Target, the molybdopterin synthase sulfur carrier subunit of Amphibalanus amphitrite: MPAAADVTLLLFAKARELVGSPQVSVSVPTECSGAELRELLVQTYPQLATLQGTFILAVNQRYLEADESVTIRRGDEVAVIPPISGADPNRDLGRSGHRSRAADAAVDP

Starting design, a 72-residue minibinder: MEENEEEEEREEEEEEERRIELLRESIRILMRMLKALKKNPENAGYKAMRERLQKVLEAEAEELEELEAEAA

Here is the predicted structure of the unmutated complex.
């Protein structure tokens, strides 16, 4: 059995709405990549699937890239940060301009 | 009968209050994280993460204003 640690999953904006809480406790592998962690979180909270590929993960306030490996420890905070600008029709978030966004939907293949 | 309508209205009010409270909790978490980042400015990703969290805080604060206006 791979080692696992209980961490606090922090959920903001749409992710918070989809899960229904700004934070929850989840068990995650102590060694994983950003892509693996992303998949685990969507498996744990299927409602996040609508944001899969667009939300950004951070571990202890540091961005975690999809191909980046991380060591996670008990008590760490994992933040799910969905896109804010241009992707929220309920907000005038396009203040930074229209198509000046080079990354449509900010997906990371 | 007024009792069913009163119960539904009460449940709707409680649900709206819960949404607002959860959003306020999210905002408090964001403020705590930003405060922590300010205390450790030498963190390699500090500026980019601070800017991201500030944008999220702004969006959630505006969301809170919208929810409070709807509940009023």
């Amino acid at each position: 059995m791979p080692a696992a640690a209980d961490v606090t999953l922090l959920l903001f904006a749409k992710a918070r709405e989809l899960v229904g809480s700004p934070q929850v406790s989840v068990s995650v592998p102590t060694e994983c990549s950003g892509a693996e962690l992303r998949e685990l979180l969507v498996q744990t909270y299927p409602q996040l699937a609508t944001l899969q590929g667009t939300f950004i993960l951070a571990v202890n306030q540091r961005y975690l890239e999809a191909d980046e490996s991380v060591t996670i420890r008990r008590g760490d905070e994992v933040a799910v940060i969905p896109p804010i600008s241009g992707a929220d029709p309920n907000r005038d978030l396009g203040r930074s301009g229209h198509r000046s966004r080079a990354a449509d939907a900010a997906v990371d293949p | 009968m007024e009792e069913n309508e009163e119960e539904e209205e009460r449940e709707e009010e409680e649900e709206e209050e819960r949404r607002i409270e959860l959003l306020r909790e999210s905002i408090r978490i964001l403020m705590r994280m930003l405060k922590a980042l300010k205390k450790n400015p030498e963190n390699a990703g500090y500026k980019a993460m601070r800017e991201r969290l500030q944008k999220v805080l702004e969006a959630e604060a505006e969301e809170l204003e919208e929810l409070e206006a709807e509940a009023a």

The site had a hydrophobic center, formed by target strand residues Leu10, Phe12 and Ile81, with polar and charged groups around it. The binder covered it with Ile29, Leu30 and Met33 from helix 1 and Leu53 and Val56 from helix 2. Salt bridges joined binder Arg32 to target Glu77, and binder Glu60 and Glu63 to target Arg16.

All structures and binding effects here were computed, and none was tested experimentally. Each variant was made from, and compared with, the best binder so far, called the parent sequence.

## Variant 1: Ile29Phe + Met33Gln

Ile29Phe + Met33Gln lowered predicted affinity sharply. In the parent sequence, both helix 1 residues lay against target Phe12, with Ile29 also reaching target Leu10 and Gln23. The variant could not be placed reliably, so its contacts were unknown. A bulky ring, a polar amide or both may have fitted the hydrophobic center poorly.

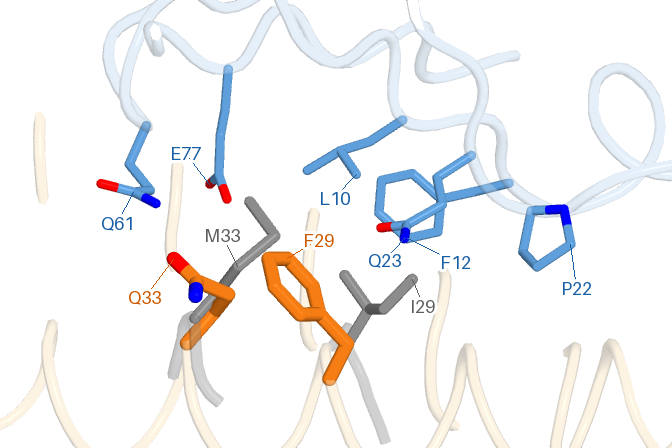
Ile29Phe + Met33Gln laid onto the parent pose, with old side chains gray, new ones orange and target residues, including Leu10, Phe12 and Gln61, blue. Only one of the repeated predictions is pictured each time, with dashes for its possible hydrogen bonds; the discussion ignores those that don't recur across predictions.

## Variant 2: Ile29Val + Glu62Ile

Following Ile29Val + Glu62Ile, modeled binding was about the same, and the parent sequence stayed. The smaller valine lost target Gln23 but kept Leu10 and Phe12, suggesting that these hydrophobic contacts mattered more. Binder position 62, in helix 2, had no stable partner either way.

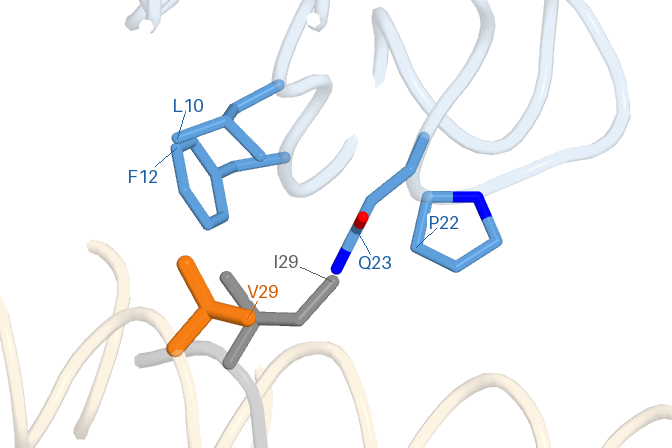
Ile29Val beside target Leu10, Phe12, Pro22 and Gln23.

## Variant 3: Arg32Phe + Glu62Gln

Arg32Phe + Glu62Gln weakened predicted binding and was dropped. The helix 1 arginine had paired with target Glu77, whereas phenylalanine only grazed target Gln61. Since binder position 62 still made no steady contact, the lost salt bridge was the likelier cause.

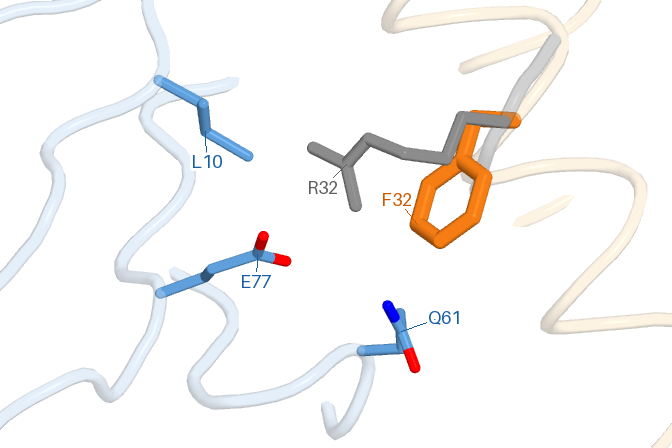
Arg32Phe with target Leu10, Gln61 and Glu77.

## Variant 4: Glu60Gln + Glu62Gln

With Glu60Gln + Glu62Gln, the expected result was little change in binding, and neither was kept. In helix 2, Gln60 gave up the salt bridge to target Arg16 but retained the hydrogen bond to the target Ala13 backbone. Binder Arg52 gained contact with target Pro83. The charge at position 60 appeared dispensable in this setting.

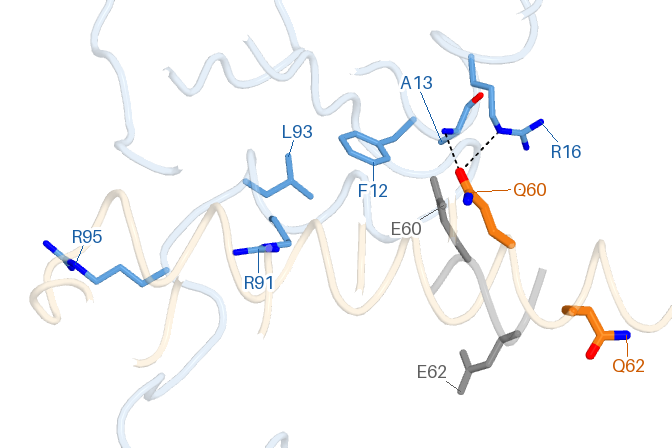
Glu60Gln + Glu62Gln with target residues including Phe12, Ala13 and Arg16.

## Variant 5: Met33Tyr + Ala36Asn

Met33Tyr + Ala36Asn was predicted to improve binding greatly, and the variant became the parent sequence. Tyr33 kept methionine's contacts with target Phe12 and Gln61 and added Leu10 and Ala79. A turn along helix 1, Asn36 brushed target Gln61, where alanine had made no steady contact. The ring plausibly filled the hydrophobic center better, although neither mutation was tested alone.

Binder loop residue Asn43 also gained a hydrogen bond to the target Gln61 backbone and contact with target Arg62. Some edge contacts disappeared, including the hydrogen bond from binder Glu60 to target Ala13.

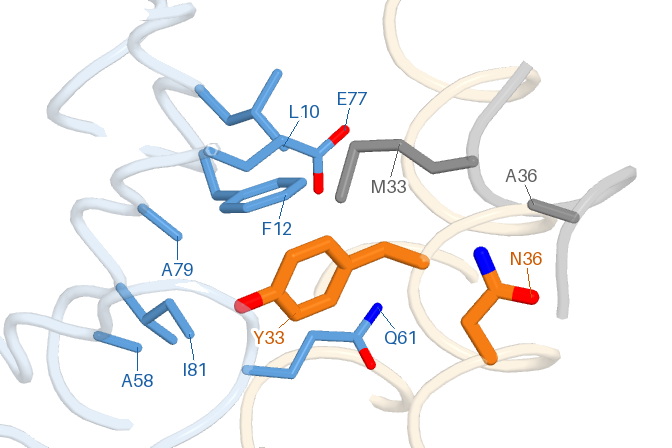
Met33Tyr + Ala36Asn with target residues including Leu10, Phe12, Gln61 and Ala79.

## Variant 6: Met49Phe + Lys55Gln

For the Met49Phe + Lys55Gln variant, computed affinity declined, and the parent sequence stayed. Met49, in helix 2, had by now settled against target Ile56, Arg62 and Ile81. Phenylalanine exchanged Arg62 for Ala58, and the backbone hydrogen bond between binder Ala44 and target Tyr63 was lost. Position 55 touched target Ile84 with either side chain, so the rigid ring disturbing the nearby binder loop seemed the likelier explanation.

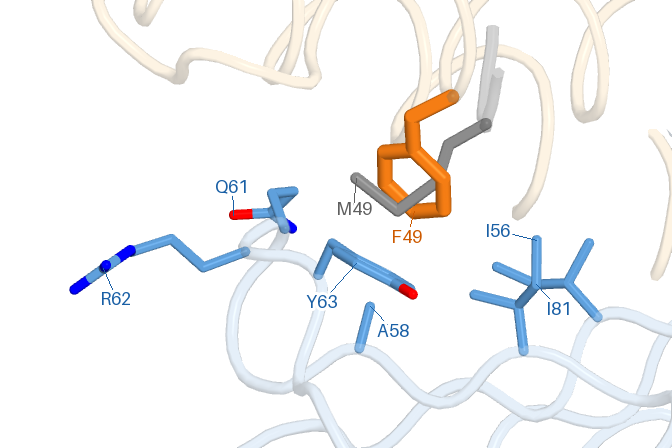
Met49Phe with target residues including Ile56, Ala58, Arg62 and Ile81.

## Variant 7: Ile29Phe + Asn40Leu

Ile29Phe + Asn40Leu greatly lowered predicted affinity and was discarded. Phe29 kept target Pro22 and Gln23 but lost Leu10 and Phe12, the pair that valine had preserved. Loop position 40 only skimmed target Gln61 before and after, though binder Asn43 and Ala44 lost their hydrogen bonds to the target. Together with variant 1, this suggested that phenylalanine was too large for position 29.

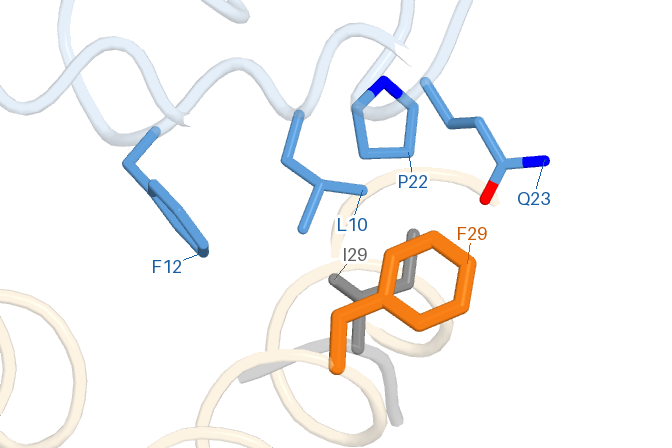
Ile29Phe beside target Leu10, Phe12, Pro22 and Gln23.

## Variant 8: Glu25Ala + Glu60His

Following Glu25Ala + Glu60His, the modeled complex showed impaired binding, so neither was kept. In helix 1, alanine lost most of glutamate's packing against target Pro22. His60 replaced the salt bridge to target Arg16 with a glancing contact. Because glutamine had been tolerated at position 60, lost charge alone was a doubtful explanation; histidine's shape or the shorter side chain at 25 may have contributed.

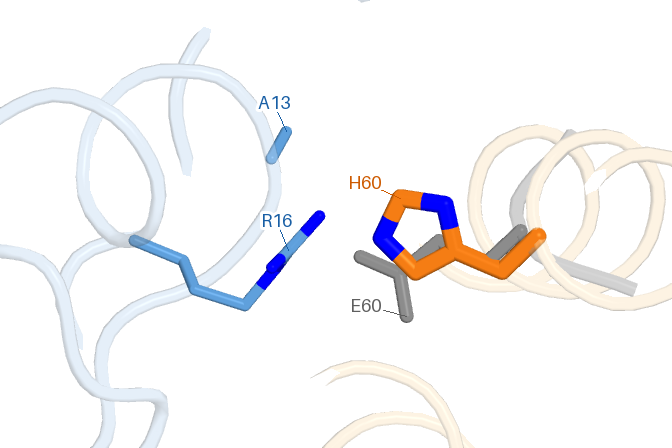
Glu60His with target Ala13 and Arg16.

## Variant 9: Glu15Arg + Tyr33Phe

Glu15Arg + Tyr33Phe left predicted binding essentially unchanged and was not adopted. Phe33 met the same target residues as tyrosine (Leu10, Phe12, Gln61 and Ala79), and its backbone formed a hydrogen bond with Gln61. Position 15, in helix 1, remained outside the interface. The ring at 33 therefore seemed more important than its hydroxyl.

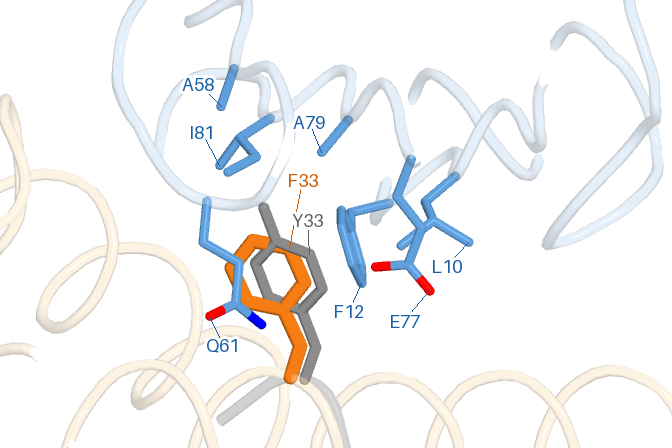
Tyr33Phe with target residues including Leu10, Phe12, Gln61 and Ala79.

## Variant 10: Leu22Met + Val56Ala

With Leu22Met + Val56Ala, the expected result was improved binding, and both entered the parent sequence. In helix 1, Leu22 had only brushed target Gly20 and Pro22, whereas methionine lay against target Arg16. Its flexible chain may have suited the aliphatic part of the arginine. In helix 2, Ala56 traded valine's packing on target Ala13 for light contact with Ala13 and Ile84, while binder Arg52 lost target Ile84. The two mutations' contributions were not separated.

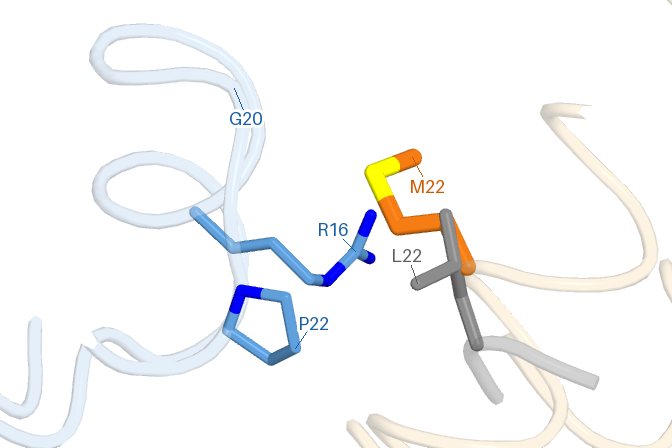
Leu22Met with target Arg16, Gly20 and Pro22.

## Variant 11: Met49Phe + Lys55Gln

On the new parent sequence, Met49Phe + Lys55Gln was predicted to impair binding severely and was dropped. Phe49 again lost target Arg62, this time adding Ala58 and Tyr63, while Gln55 stayed on target Ile84. Despite new hydrogen bonds elsewhere, binder Met22 and Ser26 both let go of target Arg16, hinting that helix 1 had shifted.

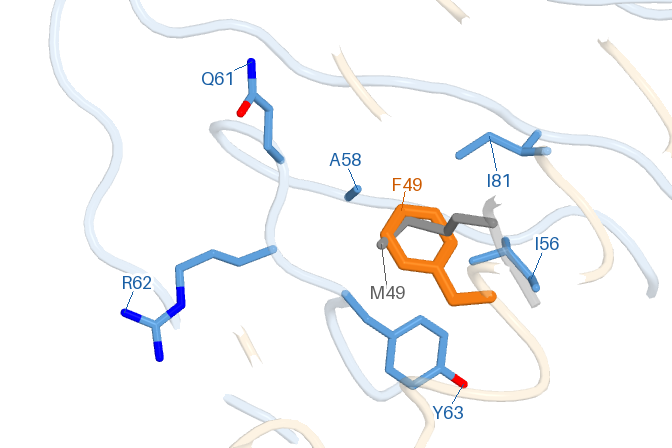
Met49Phe with target residues including Ile56, Ala58, Tyr63 and Ile81.

## Variant 12: Asn40Arg + Met49Phe

For the Asn40Arg + Met49Phe variant, computed affinity fell steeply, and the parent sequence stayed. Phe49 left target Ile56 and Arg62 for Ala58 and Tyr63, keeping Ile81. Asn40 had lacked a stable partner, while Arg40 brought a positive charge near target Arg62. Altered packing, repulsion or both could have been responsible.

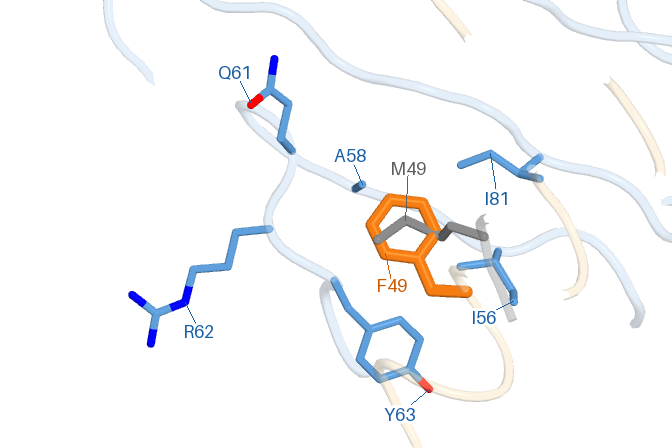
Met49Phe with target residues including Ala58, Arg62, Tyr63 and Ile81.

## Variant 13: Met31Lys + Asn40Arg

Met31Lys + Asn40Arg kept predicted affinity about level and was not carried forward. Position 31, in helix 1, made no steady contact. Arg40 hydrogen-bonded to the target Asn60 backbone and lay against target Gln61 and Arg62 despite the like charge. Binder Asn43 and Ala44 lost their hydrogen bonds, so the loop apparently traded one grip for another. This pointed toward Phe49 as the main problem in variant 12.

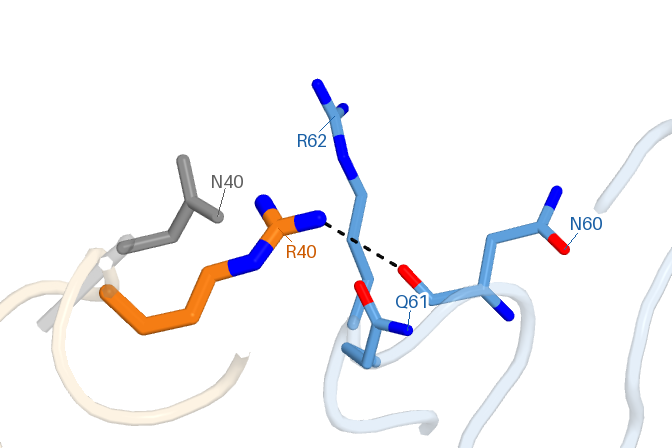
Asn40Arg with target Asn60, Gln61 and Arg62.

## Variant 14: Glu25Arg + Met49Phe

Following Glu25Arg + Met49Phe, modeled binding was much weaker, and both were discarded. Arg25 swapped packing on target Pro22 for a hydrogen bond to target Gln23. Phe49 touched target Ala58 and Ile81 but lost Ile56 and Arg62. Binder Met22 also left target Arg16, and the bond from binder Ala44 to target Tyr63 broke, echoing losses in earlier Phe49 variants.

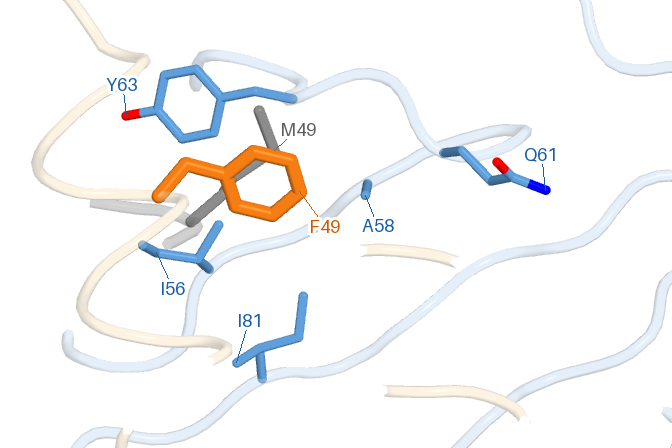
Met49Phe near target Ile56, Ala58 and Ile81, with the old binder laid onto the new pose.

## Variant 15: Met49Phe + Ala61Lys

Met49Phe + Ala61Lys greatly weakened predicted binding and was not kept. Phe49 exchanged target Ile56 and Arg62 for Ala58 and Gln61, and binder Ala44 again lost target Tyr63. Position 61, in helix 2, had no stable contact in either form, making this the clearest indication that the ring was a poor substitute for flexible methionine.

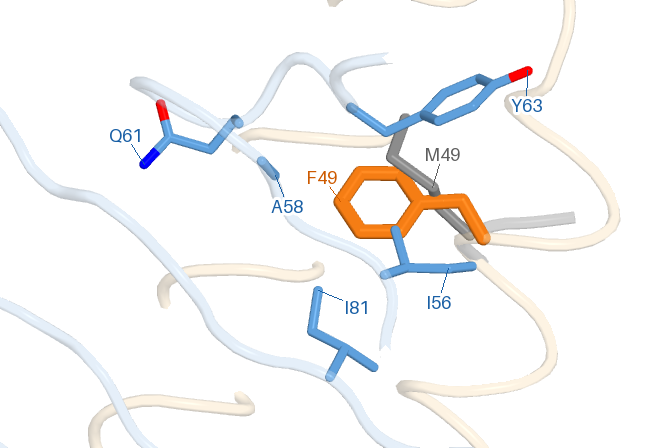
Met49Phe near target Ala58, Gln61 and Ile81, with the old binder laid onto the new pose.

## Variant 16: Asn40Arg + Glu58Gly

With Asn40Arg + Glu58Gly, no real change in binding was expected, and the parent sequence stayed. Unlike asparagine, Arg40 hydrogen-bonded to the target backbone at Asn60 and Gln61, and binder Tyr46 engaged target Arg62 and Tyr63. Binder Asn43 and Ala44 again lost their bonds, perhaps offsetting these gains. Position 58, in helix 2, stayed off the interface.

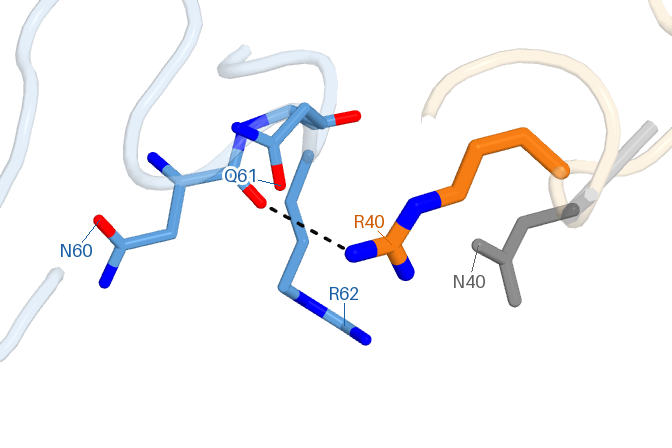
Asn40Arg near target Asn60, Gln61 and Arg62, with the old binder laid onto the new pose.

## Variant 17: Arg50Tyr + Glu60Asp

Arg50Tyr + Glu60Asp was predicted to make little difference to binding and was not adopted. Aspartate, though shorter, preserved the salt bridge to target Arg16, and position 50 in helix 2 had no steady partner before or after. Binder Asn43 lost target Gln61 and Arg62 without evident cost.

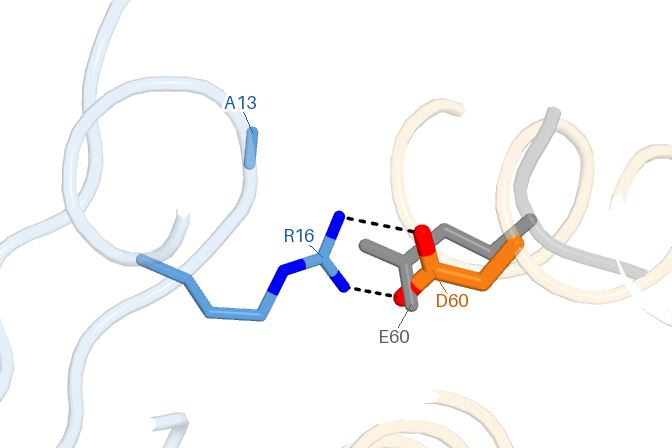
Glu60Asp with target Ala13 and Arg16.

## Variant 18: Glu6Ala + Glu21Ala

For the Glu6Ala + Glu21Ala variant, computed affinity held steady, and the parent sequence was retained. Neither helix 1 position made lasting contact with the target as glutamate or alanine, which probably explained the indifference.

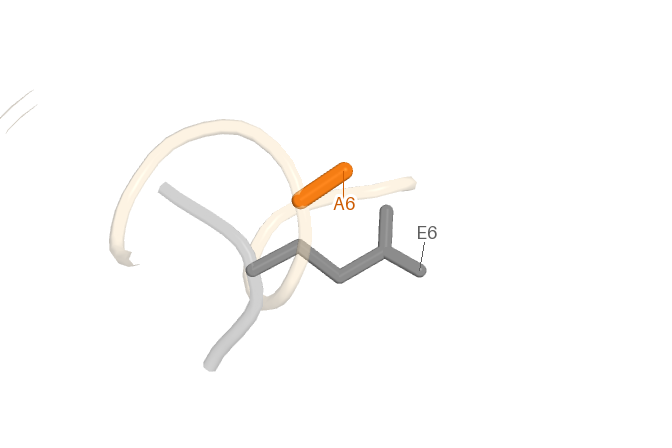
Glu6Ala, with no target residue close enough to be drawn.

## Final design

The best design was variant 10, carrying Leu22Met + Met33Tyr + Ala36Asn + Val56Ala. Its interface was modeled with confidence, and its predicted binding was far better than that of the starting design.

Final sequence: MEENEEEEEREEEEEEERRIEMLRESIRILMRYLKNLKKNPENAGYKAMRERLQKALEAEAEELEELEAEAA

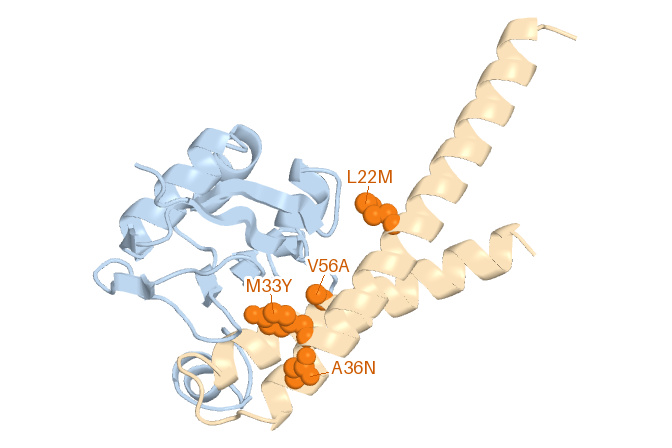
The final complex, with the target pale blue, the binder pale orange and side chains that differ from the start as orange spheres.

## What the predictions favored

At the center, the predictions favored an aromatic ring at binder position 33, tyrosine or phenylalanine, over target Leu10, Phe12, Gln61 and Ala79. Beside it they favored a compact branched residue at 29, isoleucine or valine. Binder Leu30 and Leu53 completed the cover of target Phe12, and binder Arg52 hydrogen-bonded to the target backbone at Thr54 and Ile81, though these three were never varied. At position 49, flexible methionine was preferred against target Ile56, Arg62 and Ile81.

At the rim, the favored binder paired Arg32 with target Glu77 and rested Glu25 on target Pro22. It surrounded target Arg16 with Met22 (introduced together with Ala56), Ser26 and Glu60, for which aspartate or glutamine was tolerated. Its loop held the target backbone between Asn60 and Tyr63 about equally well through Asn43 and Ala44 or through Arg40.

The predictions argued most strongly against phenylalanine at 29 or 49, since every variant carrying either did worse. On thinner evidence, they also disfavored replacing the salt bridge at 32 with a ring, and combining Ala25 with His60. Mutations away from the interface showed no sign of helping.